# Reshaping a nanobody against an HPt domain-containing protein

The target was an HPt domain-containing protein from Desulfobacterales, and the sequence used may be just one domain of it. The site was a helical surface, rich in acidic side chains with hydrophobic ones among them.

Target sequence: MKDAIYGRKMMADISMLDMEIIQETLDDGGPELLEEMKDMLDEEYAEQIESLKQAAEQSDSATISEIAHKFKGECVSLGFTALSEKCEEIEIKGKNNDLSDIGSLLGQMKNIYEQSISEIKDFVSAA

Starting nanobody (VHH): DVQLQESGGGLVQAGGSLRLSCAASGSVDDFAMLGWWRQAPGKEREFVARISSNRKTKLADSVKGRFTISIDSAENTLALQMNRLKPEDTAVYYCFAWHGRAYWGQGTQVTVSS

Here is the predicted structure of the unmutated complex.
């Protein structure tokens, strides 16, 4: 390994965000654009987590998969990489009709969401 | 690659109305965020309005109650209805779309005379 691939991978594994997308957002629209993107995701997350909980209570794996798939796309687009990966895991569980640990996955999703928001705030403060 | 084209800008007297439109090369239903920003001479670009793919909207406090943002899926356009215009609304208005990155239109001039 001639470069710091493993080092870069470890740093990427720590970060919840696609920092290239976040930096491009700051370059294109400044902190105000990033704040508006964060606020919009806050609104979407609140709705999506409630819908996922409700579908889980109904054991409705198809609806879980649909919700997770849509939210995954939004997260990817906005640079919320870790959250999108959790959405994909939930989507796959829904497709496989495997809801045995869905409550744990939704709890992990919440933690990832909160850490992602914290990283956005830290990044904006450091700019 | 997303292309955005604004139209509907112009000169209007205070109290008047304008409707801005933005044509997008991609489906307006597929963007995570669409919106309008504006920049007055010597000022930073500032937020005006946004609409999500779920049709949830937000307007800046300075335009709330006077402006309305909407999507016309059949025409594949984003619109900004601007009513009760004031001289302080004078700016270049930019259509904005988020799809993996930011896309901006070229801007359309809105001038409100007193």

Numbering runs sequentially along each chain and follows no antibody scheme. All structures and effects on binding were computed, and none was measured.

At the start, the binder's CDR2 faced target E36, M40, E43, E44 and E47, while CDR3 lay against target I21, T25, S77 and L78. CDR1 met target M37 and M40, and framework residues W37 and F47 of the binder lay near target E32 and E36. Each round altered the best design so far, the parent sequence, and was compared with it.

## Round 1: K56→P

The first model carried K56→P in CDR2, which appeared to impair binding. The lysine had formed a salt bridge with target E47, whereas proline made no lasting contact, and hydrophobic contacts with target M37 and M40 were lost elsewhere. Proline also restricts the backbone, so a change in loop shape may have added to the cost. The parent sequence was kept.

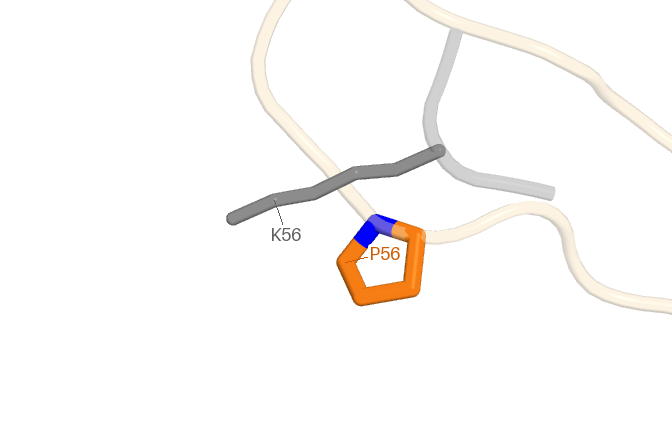
K56→P with the old binder laid onto the new pose, the old side chain gray and the new one orange; target residues, blue in the close-ups, are too distant to be drawn here. Throughout, dashed lines are the polar contacts of just the one model drawn; the text follows the consensus of the predictions, so the two can differ.

## Round 2: N54→S + K56→N

With N54→S + K56→N, both in CDR2, the predicted hold on the target was tighter. Serine 54 kept the asparagine's hydrogen bond to target E44 but dropped the one to K70. Asparagine 56 replaced the salt bridge to target E47 with hydrogen bonds to E44 and E47, and binder A32 gained contact with target L78. Compact donors gathered around E44 may have suited this surface, though neither substitution could be credited alone. This became the parent sequence.

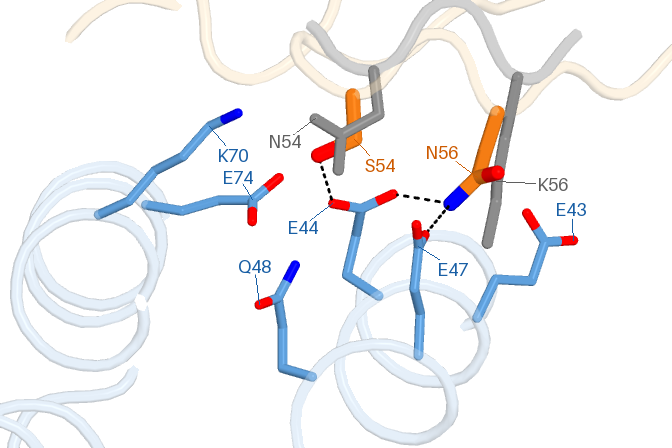
N54→S + K56→N, with target E43, E44, E47, Q48, K70 and E74.

## Round 3: N56→L + R101→K

Predicted affinity after N56→L + R101→K was essentially unchanged. Leucine 56 gave up the hydrogen bonds to target E44 and E47 and rested against E43, E44 and E47 instead. Glutamate has an aliphatic stem, so this packing may have compensated. In CDR3, residue 101 only grazed target E24 as either arginine or lysine. Neither substitution was retained.

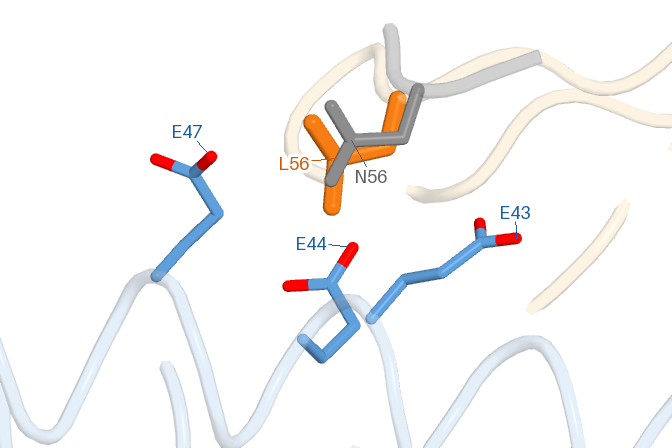
N56→L beside target E43, E44 and E47.

## Round 4: S52→A + S53→F

Modeling S52→A + S53→F in CDR2 appeared to leave binding about where it was. Alanine 52 lost the serine's hydrogen bond to target E44 but lay against M40 and E44. Phenylalanine 53 leaned on target E74, which the serine had scarcely reached. Among other losses, binder R50 gave up its salt bridge to target E36. New packing may have balanced the lost polar contacts, and the parent sequence stood.

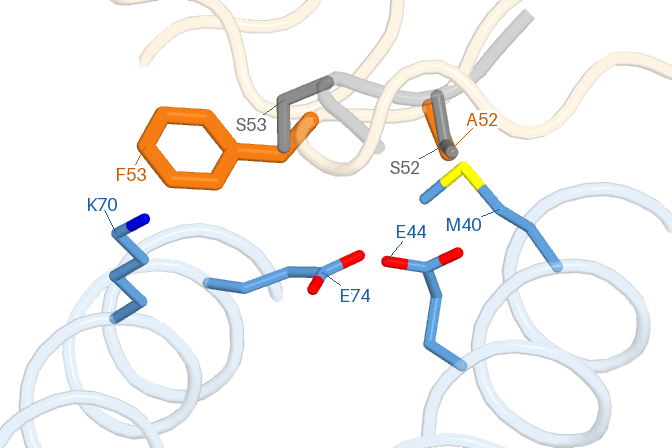
S52→A + S53→F, with target M40, E44, K70 and E74.

## Round 5: R50→K + S54→N

The CDR2 pair R50→K + S54→N made the computed hold much looser. Arginine 50 had bridged target E36 and E43, hydrogen-bonded to the E36 backbone and lain across M40. Lysine kept only the interactions with E36. Asparagine 54 bonded to target E44 and E47, but binder N56 lost its bond to E44 and binder A32 left target L78. The blame could not be divided from this round alone, and both substitutions were dropped.

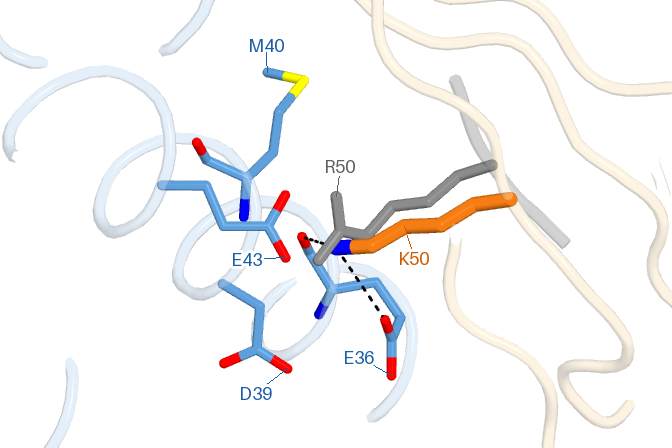
R50→K among target E36, D39, M40 and E43.

## Round 6: R50→L + F96→Q

Affinity following R50→L + F96→Q was predicted to be lower. Leucine 50 made contact with target E36 and M40 but could form none of the arginine's salt bridges. In CDR3, glutamine 96 hardly reached target L33, against which the phenylalanine had sat. Either loss could have mattered, and gains elsewhere, including a backbone hydrogen bond between binder G100 and target S77, did not make up the difference. The parent sequence was unchanged.

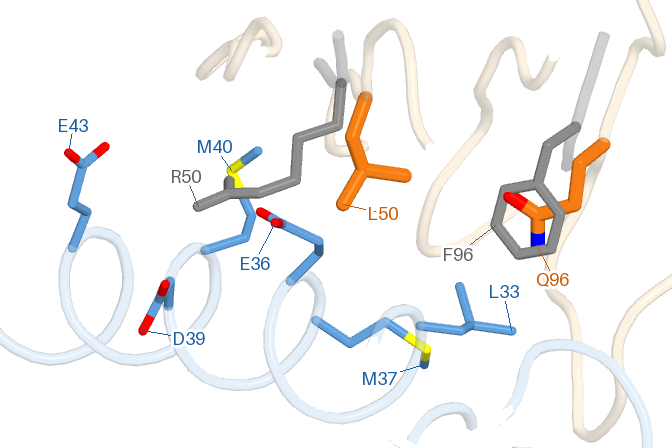
R50→L + F96→Q, with target L33, E36, M37, D39, M40 and E43.

## Round 7: S54→K

The single substitution S54→K appeared to weaken binding in the model. Serine had hydrogen-bonded to target E44, while lysine merely brushed E44 and Q48, and neighboring binder N56 lost its own bond to E44. A positive charge looks attractive on an acidic surface, but this side chain was probably too long to put it to use. Serine stayed.

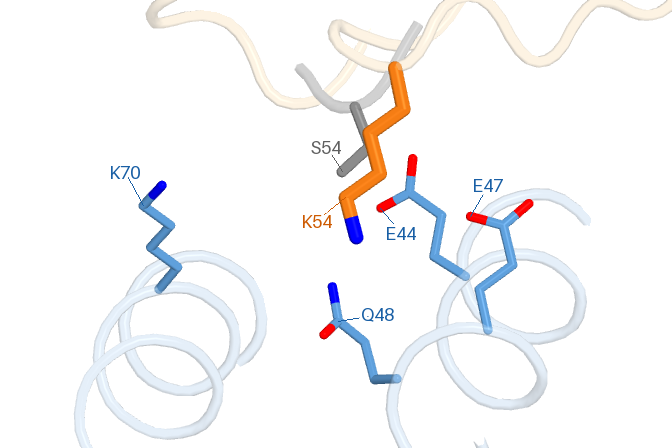
S54→K near target E44, E47, Q48 and K70.

## Round 8: R50→K

With R50→K alone, the predicted grip was far looser. Lysine again held target E36 through a salt bridge and a backbone hydrogen bond, and again missed E43 and M40. This substitution was therefore enough to produce a loss like that of round 5. Arginine's longer reach and broad, flat guanidinium presumably let it span glutamates about two helical turns apart, which lysine's amine did not. Arginine was kept.

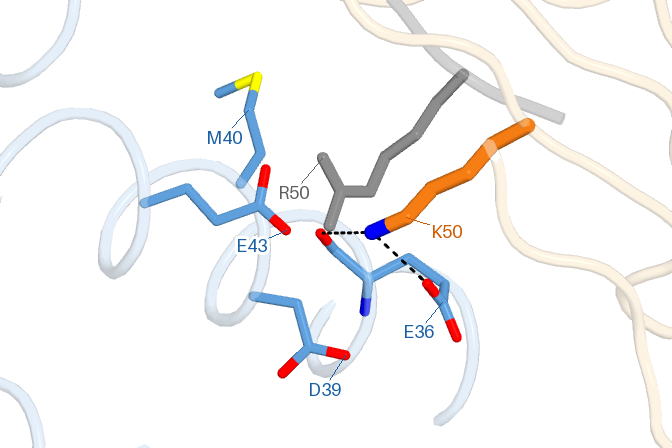
R50→K on its own, with target E36, D39, M40 and E43.

## Round 9: R50→K + G100→Y

Computed affinity for R50→K + G100→Y came out lower. Lysine 50 showed the same retreat from target E43 and M40. In CDR3, tyrosine 100 preserved the glycine's backbone hydrogen bond to target S77 and added side-chain contact with V76 and S77. The loss was smaller than with R50→K alone, suggesting that the tyrosine recovered some ground, but the pair was not carried forward.

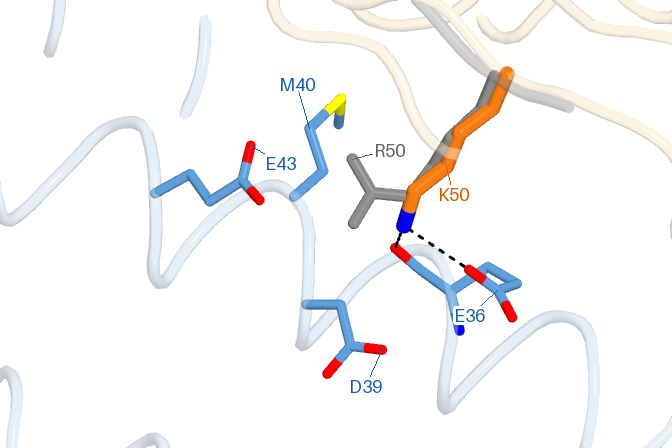
The R50→K substitution of this pair, with target E36, D39, M40 and E43.

## Round 10: W98→M

Next came W98→M in CDR3, which appeared to enhance modeled binding. Tryptophan had touched target I21, T25, M37, S77 and L78 and hydrogen-bonded to the S77 backbone, whereas methionine contacted only L78. Elsewhere, binder G100 formed a backbone-to-backbone hydrogen bond with target S77, and binder S52 settled against target E44. The contacts at position 98 did not explain the gain, although a slimmer, flexible side chain may have let the loop seat better. This became the parent sequence.

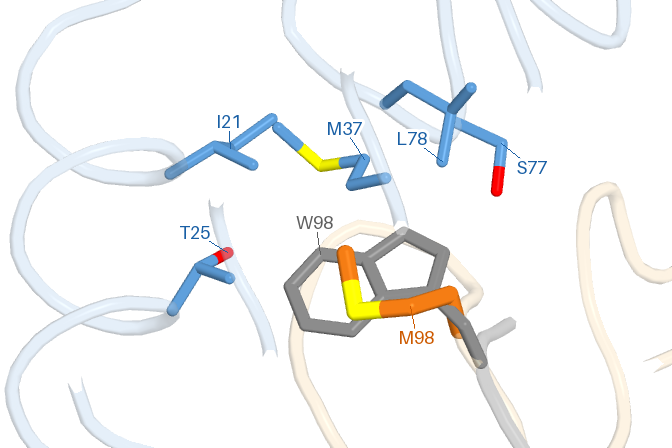
W98→M, with target I21, T25, M37, S77 and L78.

## Round 11: S54→T

S54→T left the predicted hold neither tighter nor looser. Threonine kept the hydroxyl's hydrogen bond to target E44. The serine had also bonded to target K70 in this parent sequence, and threonine exchanged that for packing against E44 and K70. There was evidently room for a methyl group but no clear benefit, so serine remained.

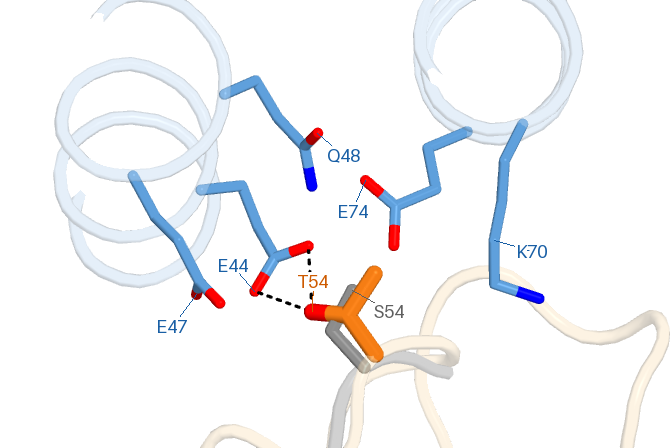
S54→T, with target E44, E47, Q48, K70 and E74.

## Round 12: H99→R + G100→Y

Predicted affinity rose with H99→R + G100→Y in CDR3. Residue 99 had only marginal contact with target S77, before and after. Tyrosine 100 kept the backbone-to-backbone hydrogen bond with target S77 and laid its side chain against V76 and S77, covering surface that glycine could not. The contacts and round 9 both pointed toward the tyrosine, though it was not tested alone here. Both substitutions entered the parent sequence.

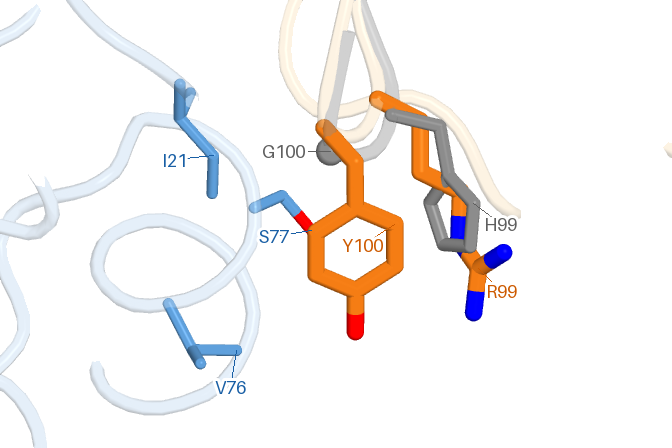
H99→R + G100→Y, with target I21, V76 and S77.

## Round 13: R50→E + S54→E

The model with R50→E + S54→E appeared to bind far less well. Glutamate 50 still touched target M40, but the salt bridges to E36 and E43 were gone and its negative charge sat close to that of E36. Glutamate 54 lay against target E44 without the serine's hydrogen bond. Both put acid against acid, so repulsion was a likely contributor. Neither was kept.

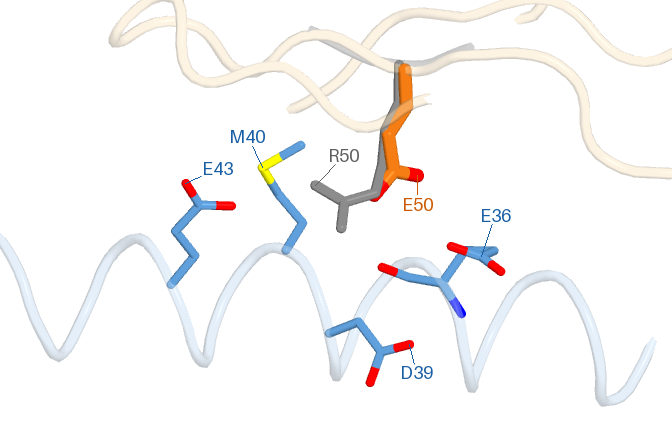
R50→E facing target E36, D39, M40 and E43.

## Round 14: A32→I + Y100→N

With A32→I + Y100→N, the computed hold loosened sharply. In CDR1, isoleucine 32 added target M40 and S77 to the alanine's contacts with E74 and L78. Asparagine 100 lost the tyrosine's packing against target V76 and S77 as well as the backbone hydrogen bond, and only skimmed E24 and S77. That loss was a plausible cause, but crowding by the isoleucine could not be excluded. The parent sequence stood.

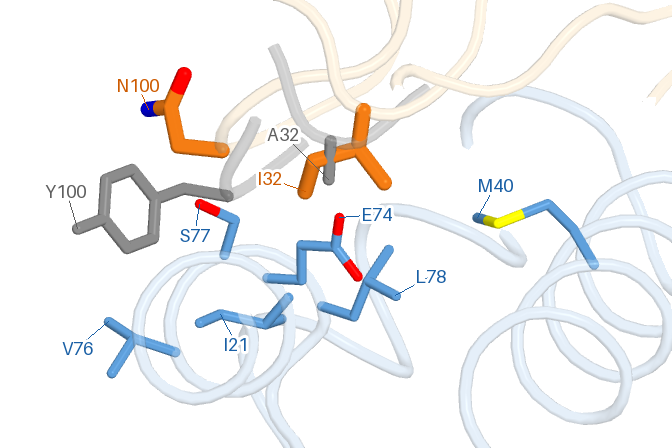
A32→I + Y100→N, with target I21, M40, E74, V76, S77 and L78.

## Round 15: R50→T + S52→T

Affinity after R50→T + S52→T was predicted to fall. Threonine 50 was too short to do more than graze target M40, and the salt bridges to E36 and E43 disappeared. Threonine 52 reproduced the serine's contacts with target M40 and E44, hydrogen bond included, which made position 50 the likelier source of the loss. The pair was set aside.

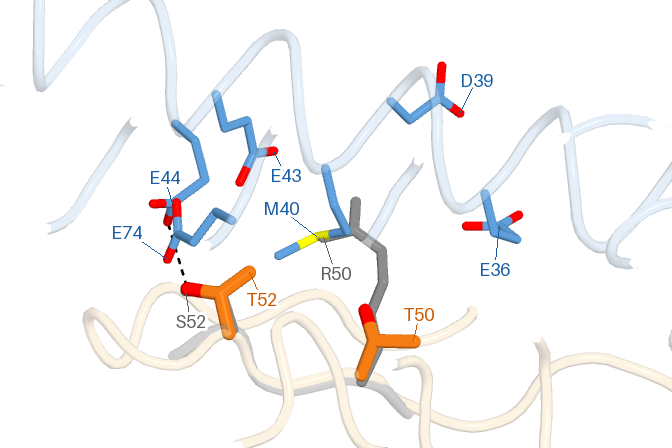
R50→T + S52→T, with target E36, D39, M40, E43, E44 and E74.

## Round 16: S52→L

Modeled alone, S52→L appeared to impair binding severely. Leucine still touched target M40 and E44 but could not hydrogen-bond to E44. Binder A32 also came away from target E74, and binder M33 from target M40. Since alanine had been tolerated in round 4 without that hydrogen bond, albeit alongside another substitution, bulk that pushed CDR1 off the target seemed the better explanation. Serine was retained.

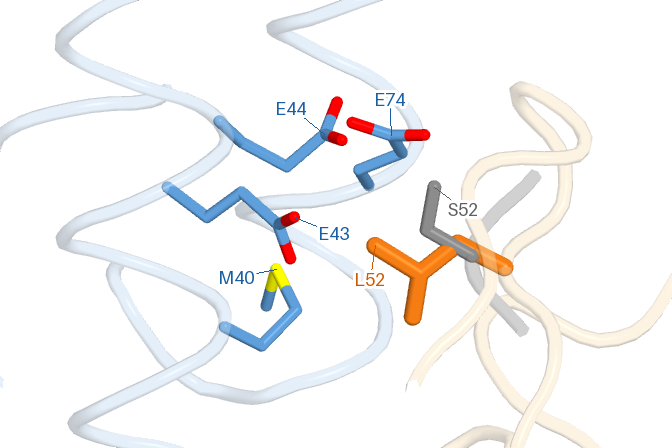
S52→L among target M40, E43, E44 and E74.

## Round 17: S53→E + R99→A

S53→E + R99→A made no clear difference to the predicted hold. Glutamate 53 lost the serine's hydrogen bond to target E74 and stayed at the fringe of that residue, perhaps avoiding much repulsion. Alanine 99 was as peripheral to target S77 as arginine had been. Neither position seemed to bear much load, and the parent sequence was kept.

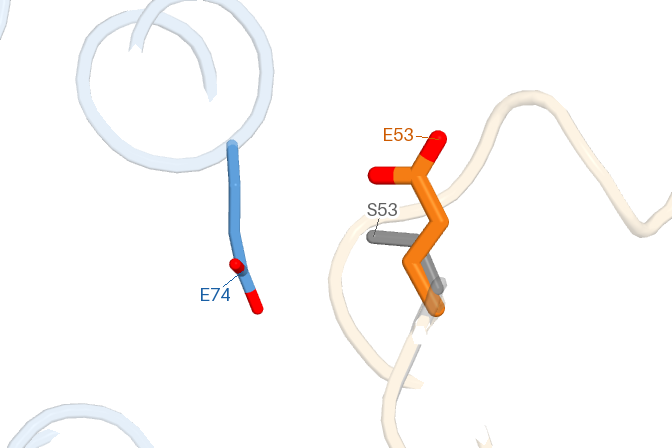
S53→E beside target E74.

## The resulting design

The best design came from round 12 and carried N54→S + K56→N + W98→M + H99→R + G100→Y. It was predicted to bind far better than the starting nanobody, and its interface was modeled with confidence.

Final sequence: DVQLQESGGGLVQAGGSLRLSCAASGSVDDFAMLGWWRQAPGKEREFVARISSSRNTKLADSVKGRFTISIDSAENTLALQMNRLKPEDTAVYYCFAMRYRAYWGQGTQVTVSS

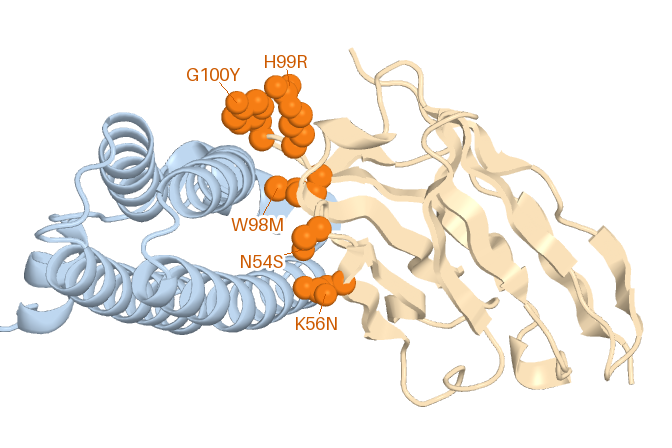
The final complex, with the target pale blue, the binder pale orange and the side chains that differ from the start as orange spheres.

## What this target wants from a binder

Most clearly, the predictions favored arginine at binder position 50, bridging target E36 and E43 across M40. Every design that replaced it fared worse, even with lysine. Nearby, they favored a small residue at binder 52 and serine or threonine at 54, with a hydroxyl directed at target E44. Asparagine at binder 56 bonded to target E44 and E47, though leucine also seemed acceptable.

In CDR3, the models preferred methionine to tryptophan at 98, against target T25 and L78, and favored designs with tyrosine at 100, lying on target V76 and S77. Binder M33, W37, F47 and F96 supplied further packing, and binder K58 a salt bridge to target E36, but none was tested alone. Binder positions 53, 99 and 101 looked tolerant in paired substitutions.

The predictions argued against leucine-sized bulk at binder 52, lysine at 54, proline at 56 and acids introduced together at 50 and 54. On this acidic surface, they favored side chains whose length and shape fitted their partners, and neither positive charge nor extra contact was enough by itself.